Scientist: A glutamine on one strand of this target, an ArsR/SmtB family transcription factor from Pseudomonadota, meets side chains from our nanobody's framework and from each of its CDR loops.

The target is: MNEDQAVSALGALAHAQRLRVFRALVVAGPAGLNPSVIADQLGIARSALSFHLKELAHAHLVSVEQQGRNLIYRADFSCMNGLLGYLTEHCCEGAACDRKTAL

The starting nanobody is: QVQLQESGGGLVQPGGSLRLSCSASGSTDDIAIMGWYRQALGKQRELVANIFEAEYTKYIDSVKGRFTISRDNAKNMVYLQMNSLKPEDTAVYFCNALKDTDEENYEYDEYWGQGTQVTVSS

A model of the two together, with the target as the first chain:
């Protein structure tokens, strides 16, 4: 992950509702969620959710799968792990830092 | 309401190239995903490729490396560049779009073009 990709991911997560959307997808895991379930869980308007999902997808924080007339969204842990790796790179003189143990 | 119109089909020799275009008109604001499906004679319609916004793309394995989907959201256009065409690619190609809907029973409204014929023959 390069600096531009890291800034994009951080920017996408720097919004309270969008962070809650991302977290709901993290909790759902590999099954993912469709937009109506996300909107119901978070109590947000469908149009606001659609905007947040687009922003998260542009930052590669979520993946999307078409199932007929439905879209299933999932958290993309590859991007999140890349971001964490970028942010902790060269911590501890080049040793890998685990946020659970480093804090 | 969204209307989809395909163009760019035709007859081409094996190894040749074609570029399909699909124009979306009408209420195009909340189109989430656009894509191409194909139906060969006597077969079911199958996904070829789709694109979410202008960034996430998916392809079936048989076209990877040969076909490229792209989308211009400002022009409401989706394209399928088809290179190294094979007789097996002969089919009617349909443009598909999913648009956000207020209907509780459905996540998205689905729209189809009328199709454009692609024939790969020597």
């Amino acid at each position: 992950m390069n600096e531009d990709q890291a800034v994009s991911a951080l920017g996408a997560l720097a919004h309270a509702q969008r962070l809650r959307v991302f977290r709901a997808l993290v909790v759902a895991g590999p099954a993912g969620l469709n937009p109506s379930v996300i909107a119901d869980q978070l109590g947000i308007a469908r149009s606001a959710l659609s905007f947040h999902l687009k922003e998260l997808a542009h930052a590669h924080l979520v993946s999307v799968e078409q199932q007929g007339r439905n879209l299933i969204y999932r958290a993309d842990f590859s991007c999140m792990n890349g971001l964490l790796g970028y942010l902790t790179e060269h911590c501890c003189e080049g040793a890998a830092c685990d946020r659970k143990t480093a804090l | 309401q969204v209307q989809l119109q395909e163009s760019g089909g035709g007859l081409v020799q094996p190894g040749g190239s074609l570029r399909l275009s699909c124009s979306a008109s009408g209420s195009t604001d909340d189109i989430a995903i656009m894509g191409w499906y194909r139906q060969a004679l006597g077969k079911q319609r199958e996904l070829v490729a789709n694109i979410f916004e202008a960034e996430y793309t998916k392809y079936i394995d048989s076209v990877k490396g040969r076909f490229t989907i792209s989308r211009d959201n400002a022009k409401n256009m989706v394209y399928l560049q088809m290179n190294s065409l094979k007789p097996e690619d002969t089919a009617v190609y349909f443009c598909n779009a999913l648009k956000d809907t207020d209907e509780e029973n459905y996540e998205y409204d689905e729209y189809w073009g009328q199709g454009t014929q692609v024939t790969v023959s020597s």

Colleague: That is the target's Q66, numbering sequentially along each chain without an antibody scheme. All structures and binding effects here are model predictions, not experimental findings.

Scientist: Swaps are always in the binder, and the parent is the best design so far. What about I33->P/F52->L/D100->G? I33 rests on the target's Q66 and L71, and F52 on its K54, A57, V64, L71 and Y73. D100 forms a salt bridge with its R46 and a hydrogen bond with S50.

Colleague: Computed binding goes down sharply, and no reliable pose emerges. Losing an aromatic ring and a charge pair could both hurt, but the swaps can't be separated.

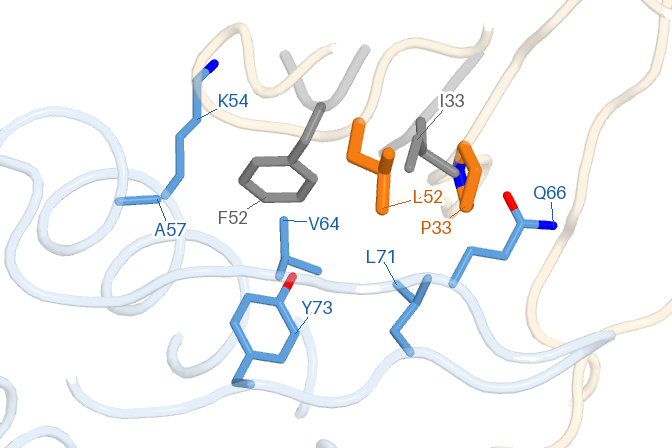
F52->L and I33->P near the target's K54, V64, Q66 and L71, with old side chains gray, new ones orange and target residues blue. These views use one predicted model apiece and draw its polar contacts as dashes; the description keeps to bonds found in a majority of the models.

Scientist: And Y56->R/N96->D? Y56 lies against the target's S63 and V64, while N96 hydrogen-bonds to its Q66.

Colleague: That mutant is far inferior by the score, with no dependable pose. Perhaps charge is unwelcome where neutral side chains meet this strand.

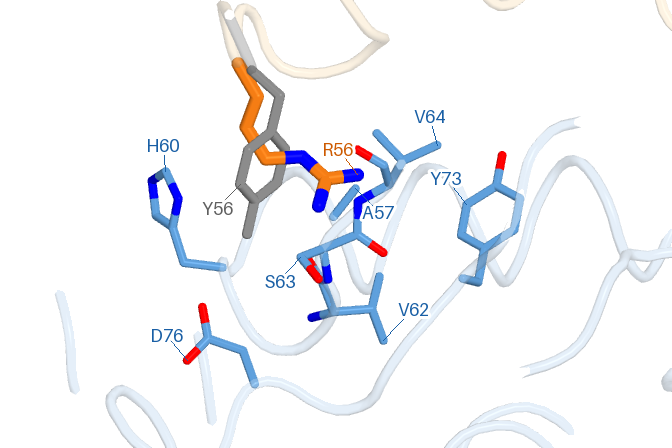
Y56->R beside the target's A57, S63 and V64.

Scientist: Take Y108->S alone. This CDR3 tyrosine touches the target's P35, R69, N70 and L71, and its backbone hydrogen-bonds to R69.

Colleague: It is predicted to weaken binding greatly, leaving the pose uncertain. Serine could still make backbone bonds, so the ring's packing is the likely loss.

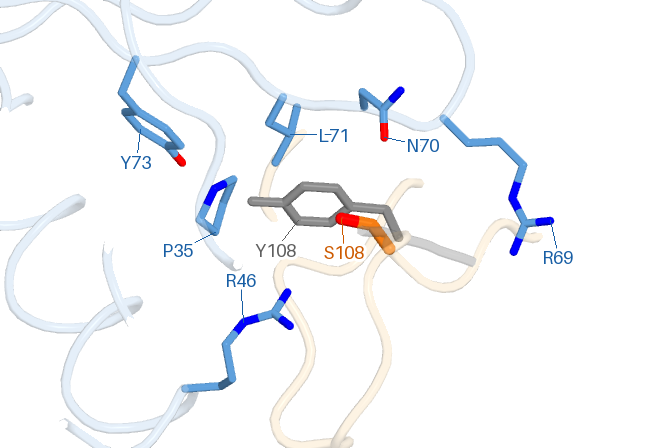
Y108->S among the target's P35, R69, N70 and L71.

Scientist: What of E107->L/D109->Q? E107 only grazes the target's R46, R69 and N70, and D109 forms a salt bridge with R69.

Colleague: It underperforms in silico and has no trustworthy pose. Removing negative charge near the target's arginines may be the cost.

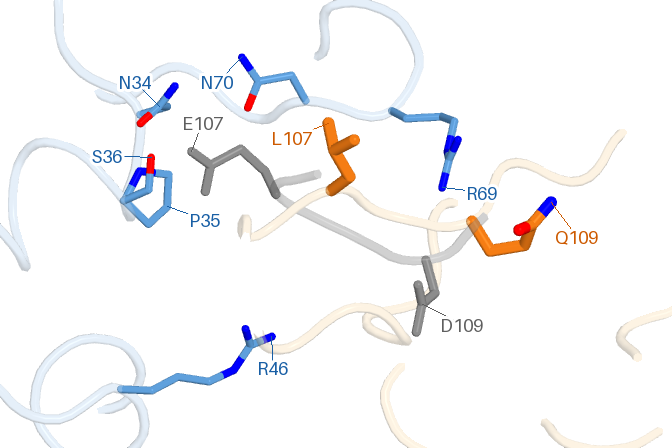
E107->L and D109->Q near the target's R46, R69 and N70.

Scientist: Consider A54->G/Y56->L/Y106->F. Y56 lies on the target's S63 and V64, while the other two have no stable contact.

Colleague: This mutant is predicted to boost binding and becomes the parent. F106 settles against the target's P35, S36, R46 and L49, L56 meets its A57, and G54 stays free. The binder's E110 gains the target's G68, while I33 leaves Q66 and L71, and F52 leaves A57. A ring without a hydroxyl may be easier to bury beside proline and leucine, though no swap is isolated.

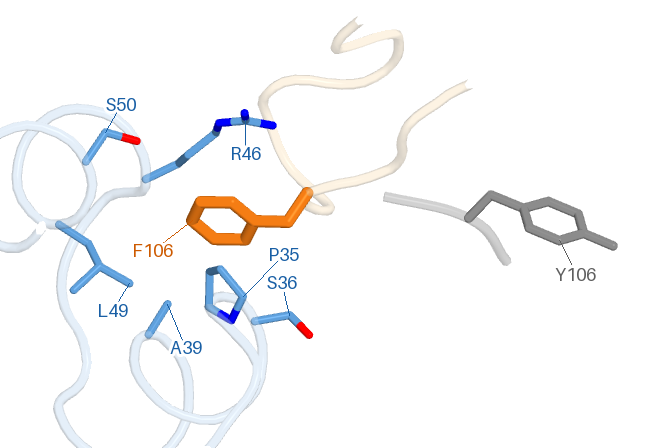
Y106->F by the target's P35, S36, R46 and L49.

Scientist: How about E55->N? The glutamate now just brushes the target's H58.

Colleague: Computed binding holds about level, so the parent stays. Asparagine brushes H58 too, and the binder's I33 regains the target's L71. The charge here seems to matter little.

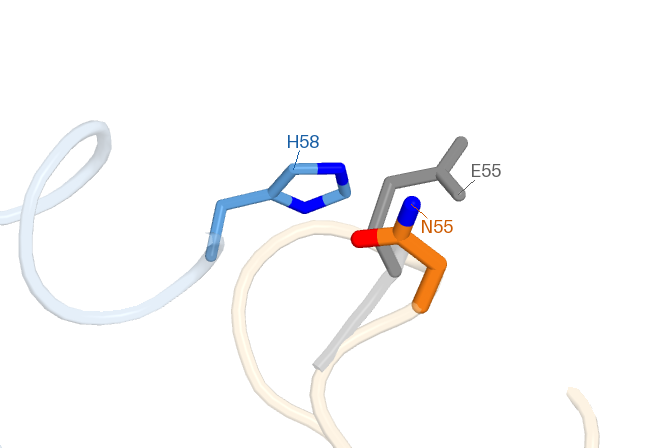
E55->N next to the target's H58.

Scientist: Then D30->N/L56->S/K58->N? D30 has no lasting contact, L56 rests on the target's A57, and K58 skims its V64 and E65.

Colleague: The mutant is inferior by the score. S56 loses its contact, N58 only skims V64, and N30 stays free. Giving up leucine's nonpolar packing is one plausible cause.

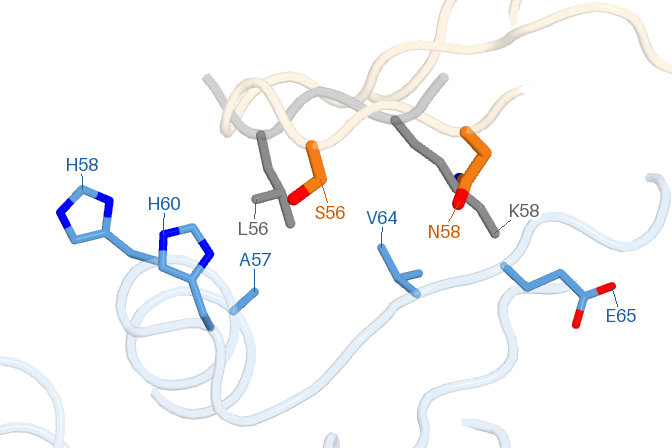
L56->S and K58->N near the target's A57, V64 and E65.

Scientist: What does T101->I do? In this parent the threonine has no consistent partner on the target.

Colleague: It outperforms in silico and is carried forward. Isoleucine has no consistent partner either, so contacts don't explain the gain.

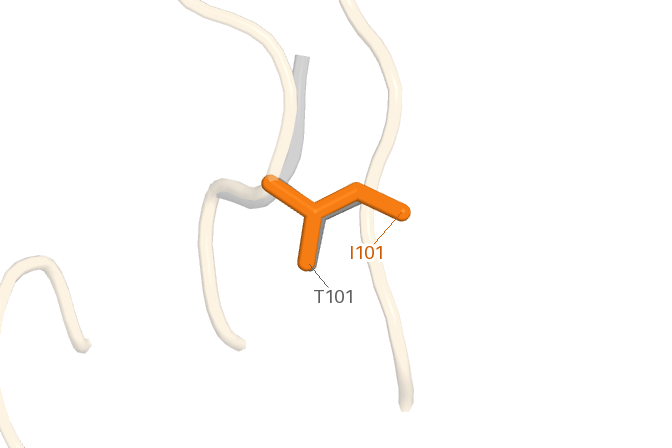
T101->I, with no target residue close enough to draw.

Scientist: And F52->L by itself? The ring currently sits on the target's V64.

Colleague: That is predicted to diminish binding. Leucine merely grazes the target's Y73. The binder's I33 picks up L71, but its N105 loses a backbone hydrogen bond to R46. The smaller side chain probably can't cover V64 as the ring does.

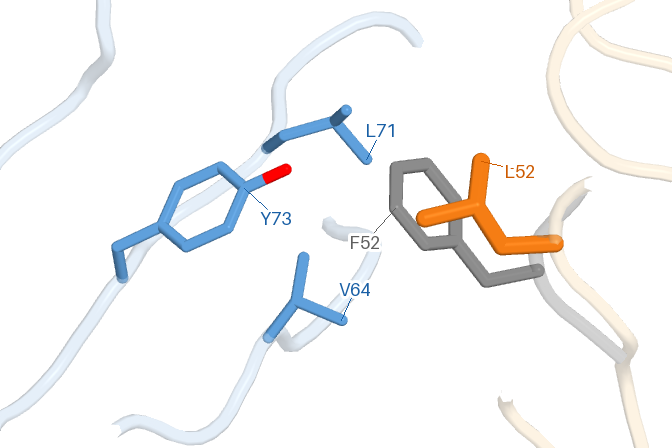
F52->L among the target's V64, L71 and Y73.

Scientist: What about A32->V/E53->D? A32 makes no regular contact, and E53 has a salt bridge to the target's K54.

Colleague: Computed binding goes up, making this the parent. D53 keeps the bridge, nestles against K54 and adds a hydrogen bond to the target's H58. The binder's E103 replaces N105 in bonding to R46 through its backbone. The shorter acid may fit better between lysine and histidine, though V32, still without contacts, could contribute.

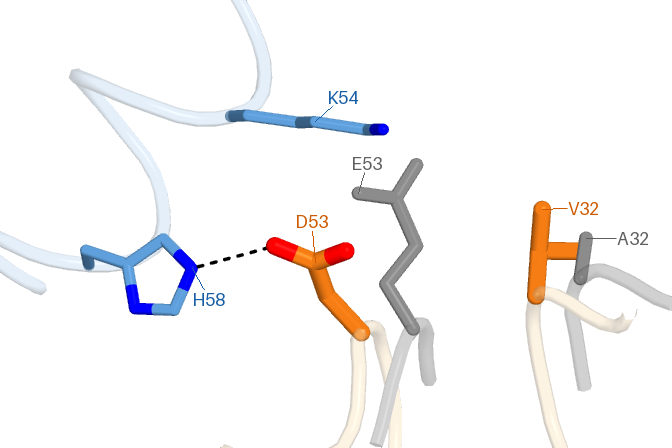
E53->D and A32->V, with the target's K54 and H58.

Scientist: Take N96->Q/D100->W/E110->V. N96 and E110 hydrogen-bond to the target's Q66, E110 also touches G68, and D100 pairs with R46.

Colleague: It underperforms badly in silico, with no credible pose. Tryptophan can't form the salt bridge, and valine's side chain can't hydrogen-bond. Even the longer amide might misplace its bond to Q66.

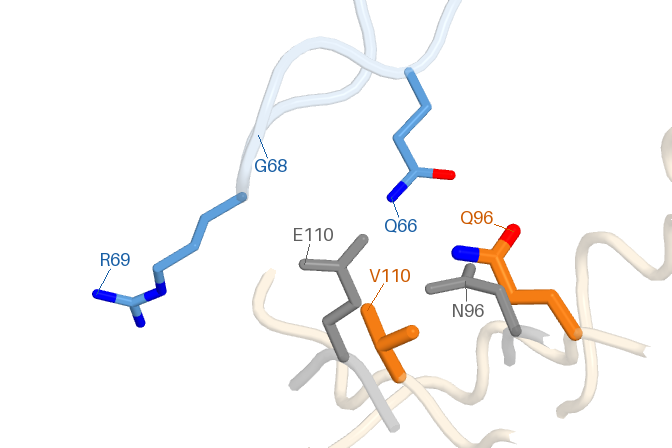
E110->V and N96->Q around the target's Q66, G68 and R69.

Scientist: How does L56->F/Y108->W fare? L56 now contacts the target's A57 and H58, and Y108 its L71.

Colleague: Computed binding goes down steeply, and the pose is unresolved. Both side chains grow, so crowding at either site is possible.

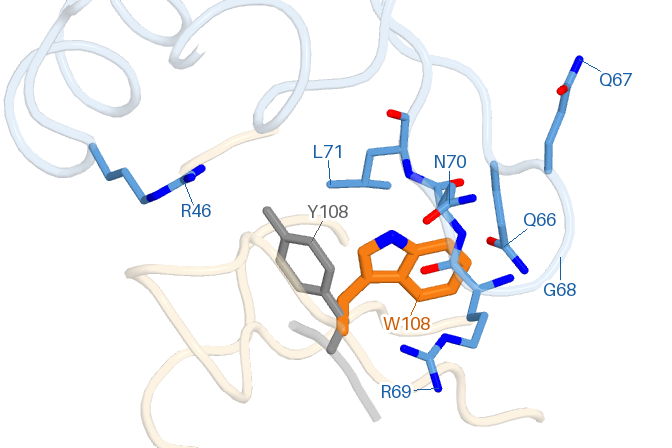
Y108->W near the target's R46, R69 and L71.

Scientist: And N96->R/E103->D/Y108->N? N96 bonds to the target's Q66, E103 lies along R46 and bonds to it through the backbone, and Y108 covers L71.

Colleague: It is predicted to diminish binding severely, without a convincing pose. Losing the ring echoes the serine mutant, though a long cation beside Q66 or a shorter acid at R46 might also hurt.

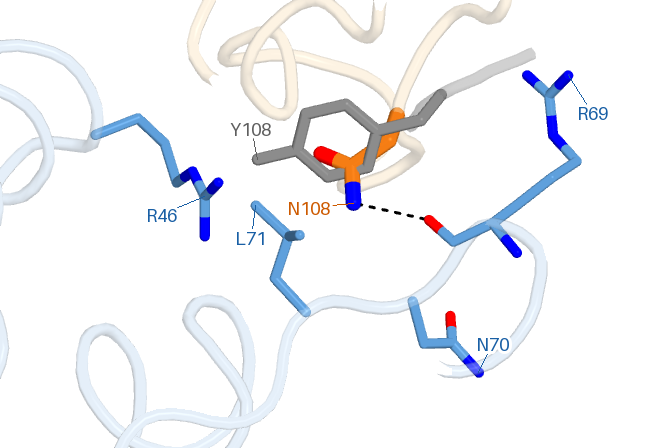
Y108->N beside the target's R46, R69 and L71.

Scientist: What happens with L98->E? The leucine sits against the target's Q66, R69 and L71.

Colleague: This one is much inferior by the score and yields no firm pose. Despite the nearby arginine, the spot probably needs nonpolar packing, and burying a carboxylate is costly.

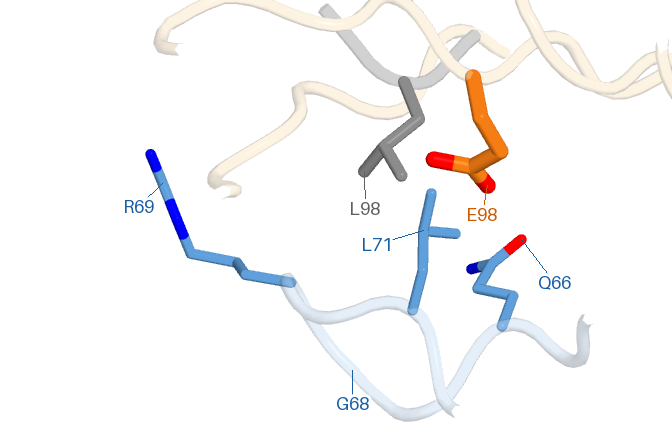
L98->E among the target's Q66, R69 and L71.

Scientist: Consider K58->P/Y108->H/E110->N. K58 now hydrogen-bonds to the backbone of the target's V64. Y108 touches its L71, and E110 its Q66 and G68.

Colleague: The mutant is predicted to weaken binding substantially. H108 keeps L71 and bonds to R69's backbone, while N110 bonds to Q66 and G68's backbone. But P58 loses its contact, the binder's D53 loses the salt bridge to K54, and L56 leaves A57 and H58. Proline may distort CDR2, outweighing the new bonds.

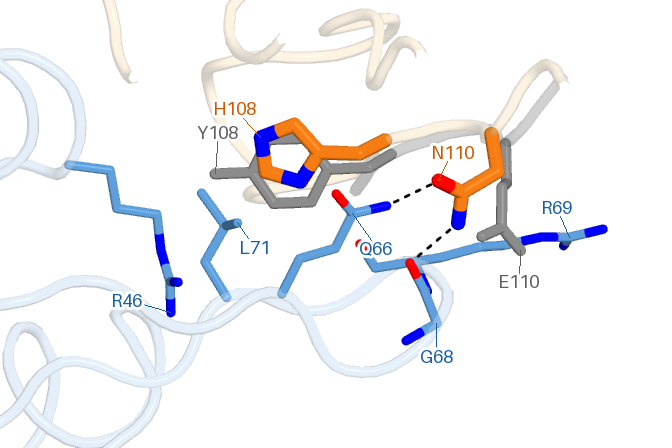
E110->N and Y108->H near the target's Q66, G68, R69 and L71.

Scientist: What of D53->L/K58->R/L98->V? D53 engages the target's K54 and H58, K58 its V64 backbone, and L98 its Q66, R69 and L71.

Colleague: Computed binding goes down a long way, with no reliable pose. Leucine can't replace the acid's polar bonds, and valine may be too short, but the blame can't be assigned.

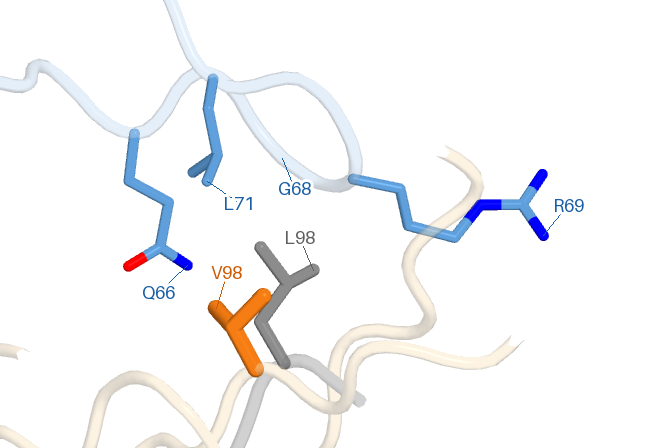
L98->V by the target's Q66, R69 and L71.

Scientist: And L98->F, at that same patch of the target's Q66, R69 and L71?

Colleague: It underperforms in silico, though less than glutamate did. The ring keeps those contacts and adds the target's N70, but the binder's E110 loses G68. Nonpolar character seems to suit the spot, while extra bulk may displace a neighbor.

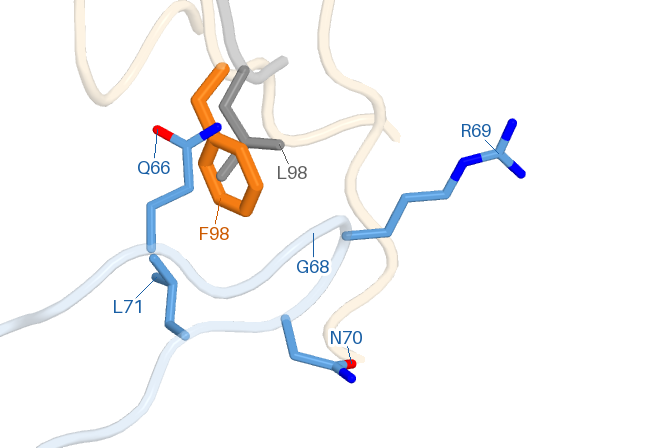
L98->F among the target's Q66, R69, N70 and L71.

Scientist: Which design comes out best overall?

Colleague: The one carrying A32->V/E53->D/A54->G/Y56->L/T101->I/Y106->F. It is far superior to the start by the score, with a moderately confident predicted interface.

Its sequence is: QVQLQESGGGLVQPGGSLRLSCSASGSTDDIVIMGWYRQALGKQRELVANIFDGELTKYIDSVKGRFTISRDNAKNMVYLQMNSLKPEDTAVYFCNALKDIDEENFEYDEYWGQGTQVTVSS

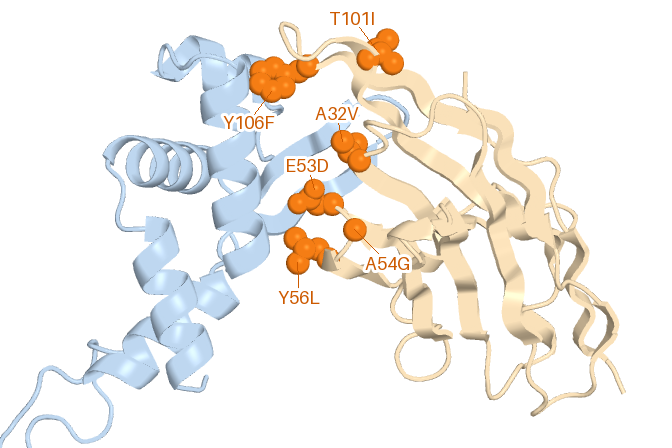
The whole final complex, target pale blue and binder pale orange, with side chains that differ from the start as orange spheres.

Scientist: So what does this target want from a binder?

Colleague: The predictions favor well-fitted nonpolar packing flanked by polar bonds. Single swaps support the binder's F52 on the target's V64, Y108 on L71, and L98 against Q66, R69 and L71. They also favor isoleucine at binder position 101, for unclear reasons.

Combined swaps suggest phenylalanine at 106 for the target's P35 and L49, and leucine at 56 for its A57 and H58. They also point to acids at 53 and 100 for the target's K54 and R46, with the binder's N96 and E110 bonding to Q66 and its K58 to V64's backbone.

The predictions argue against shrinking the rings at binder positions 52 and 108, putting an acid or extra bulk at 98 and, less certainly, placing proline at 58 or removing acids that face the target's basic residues.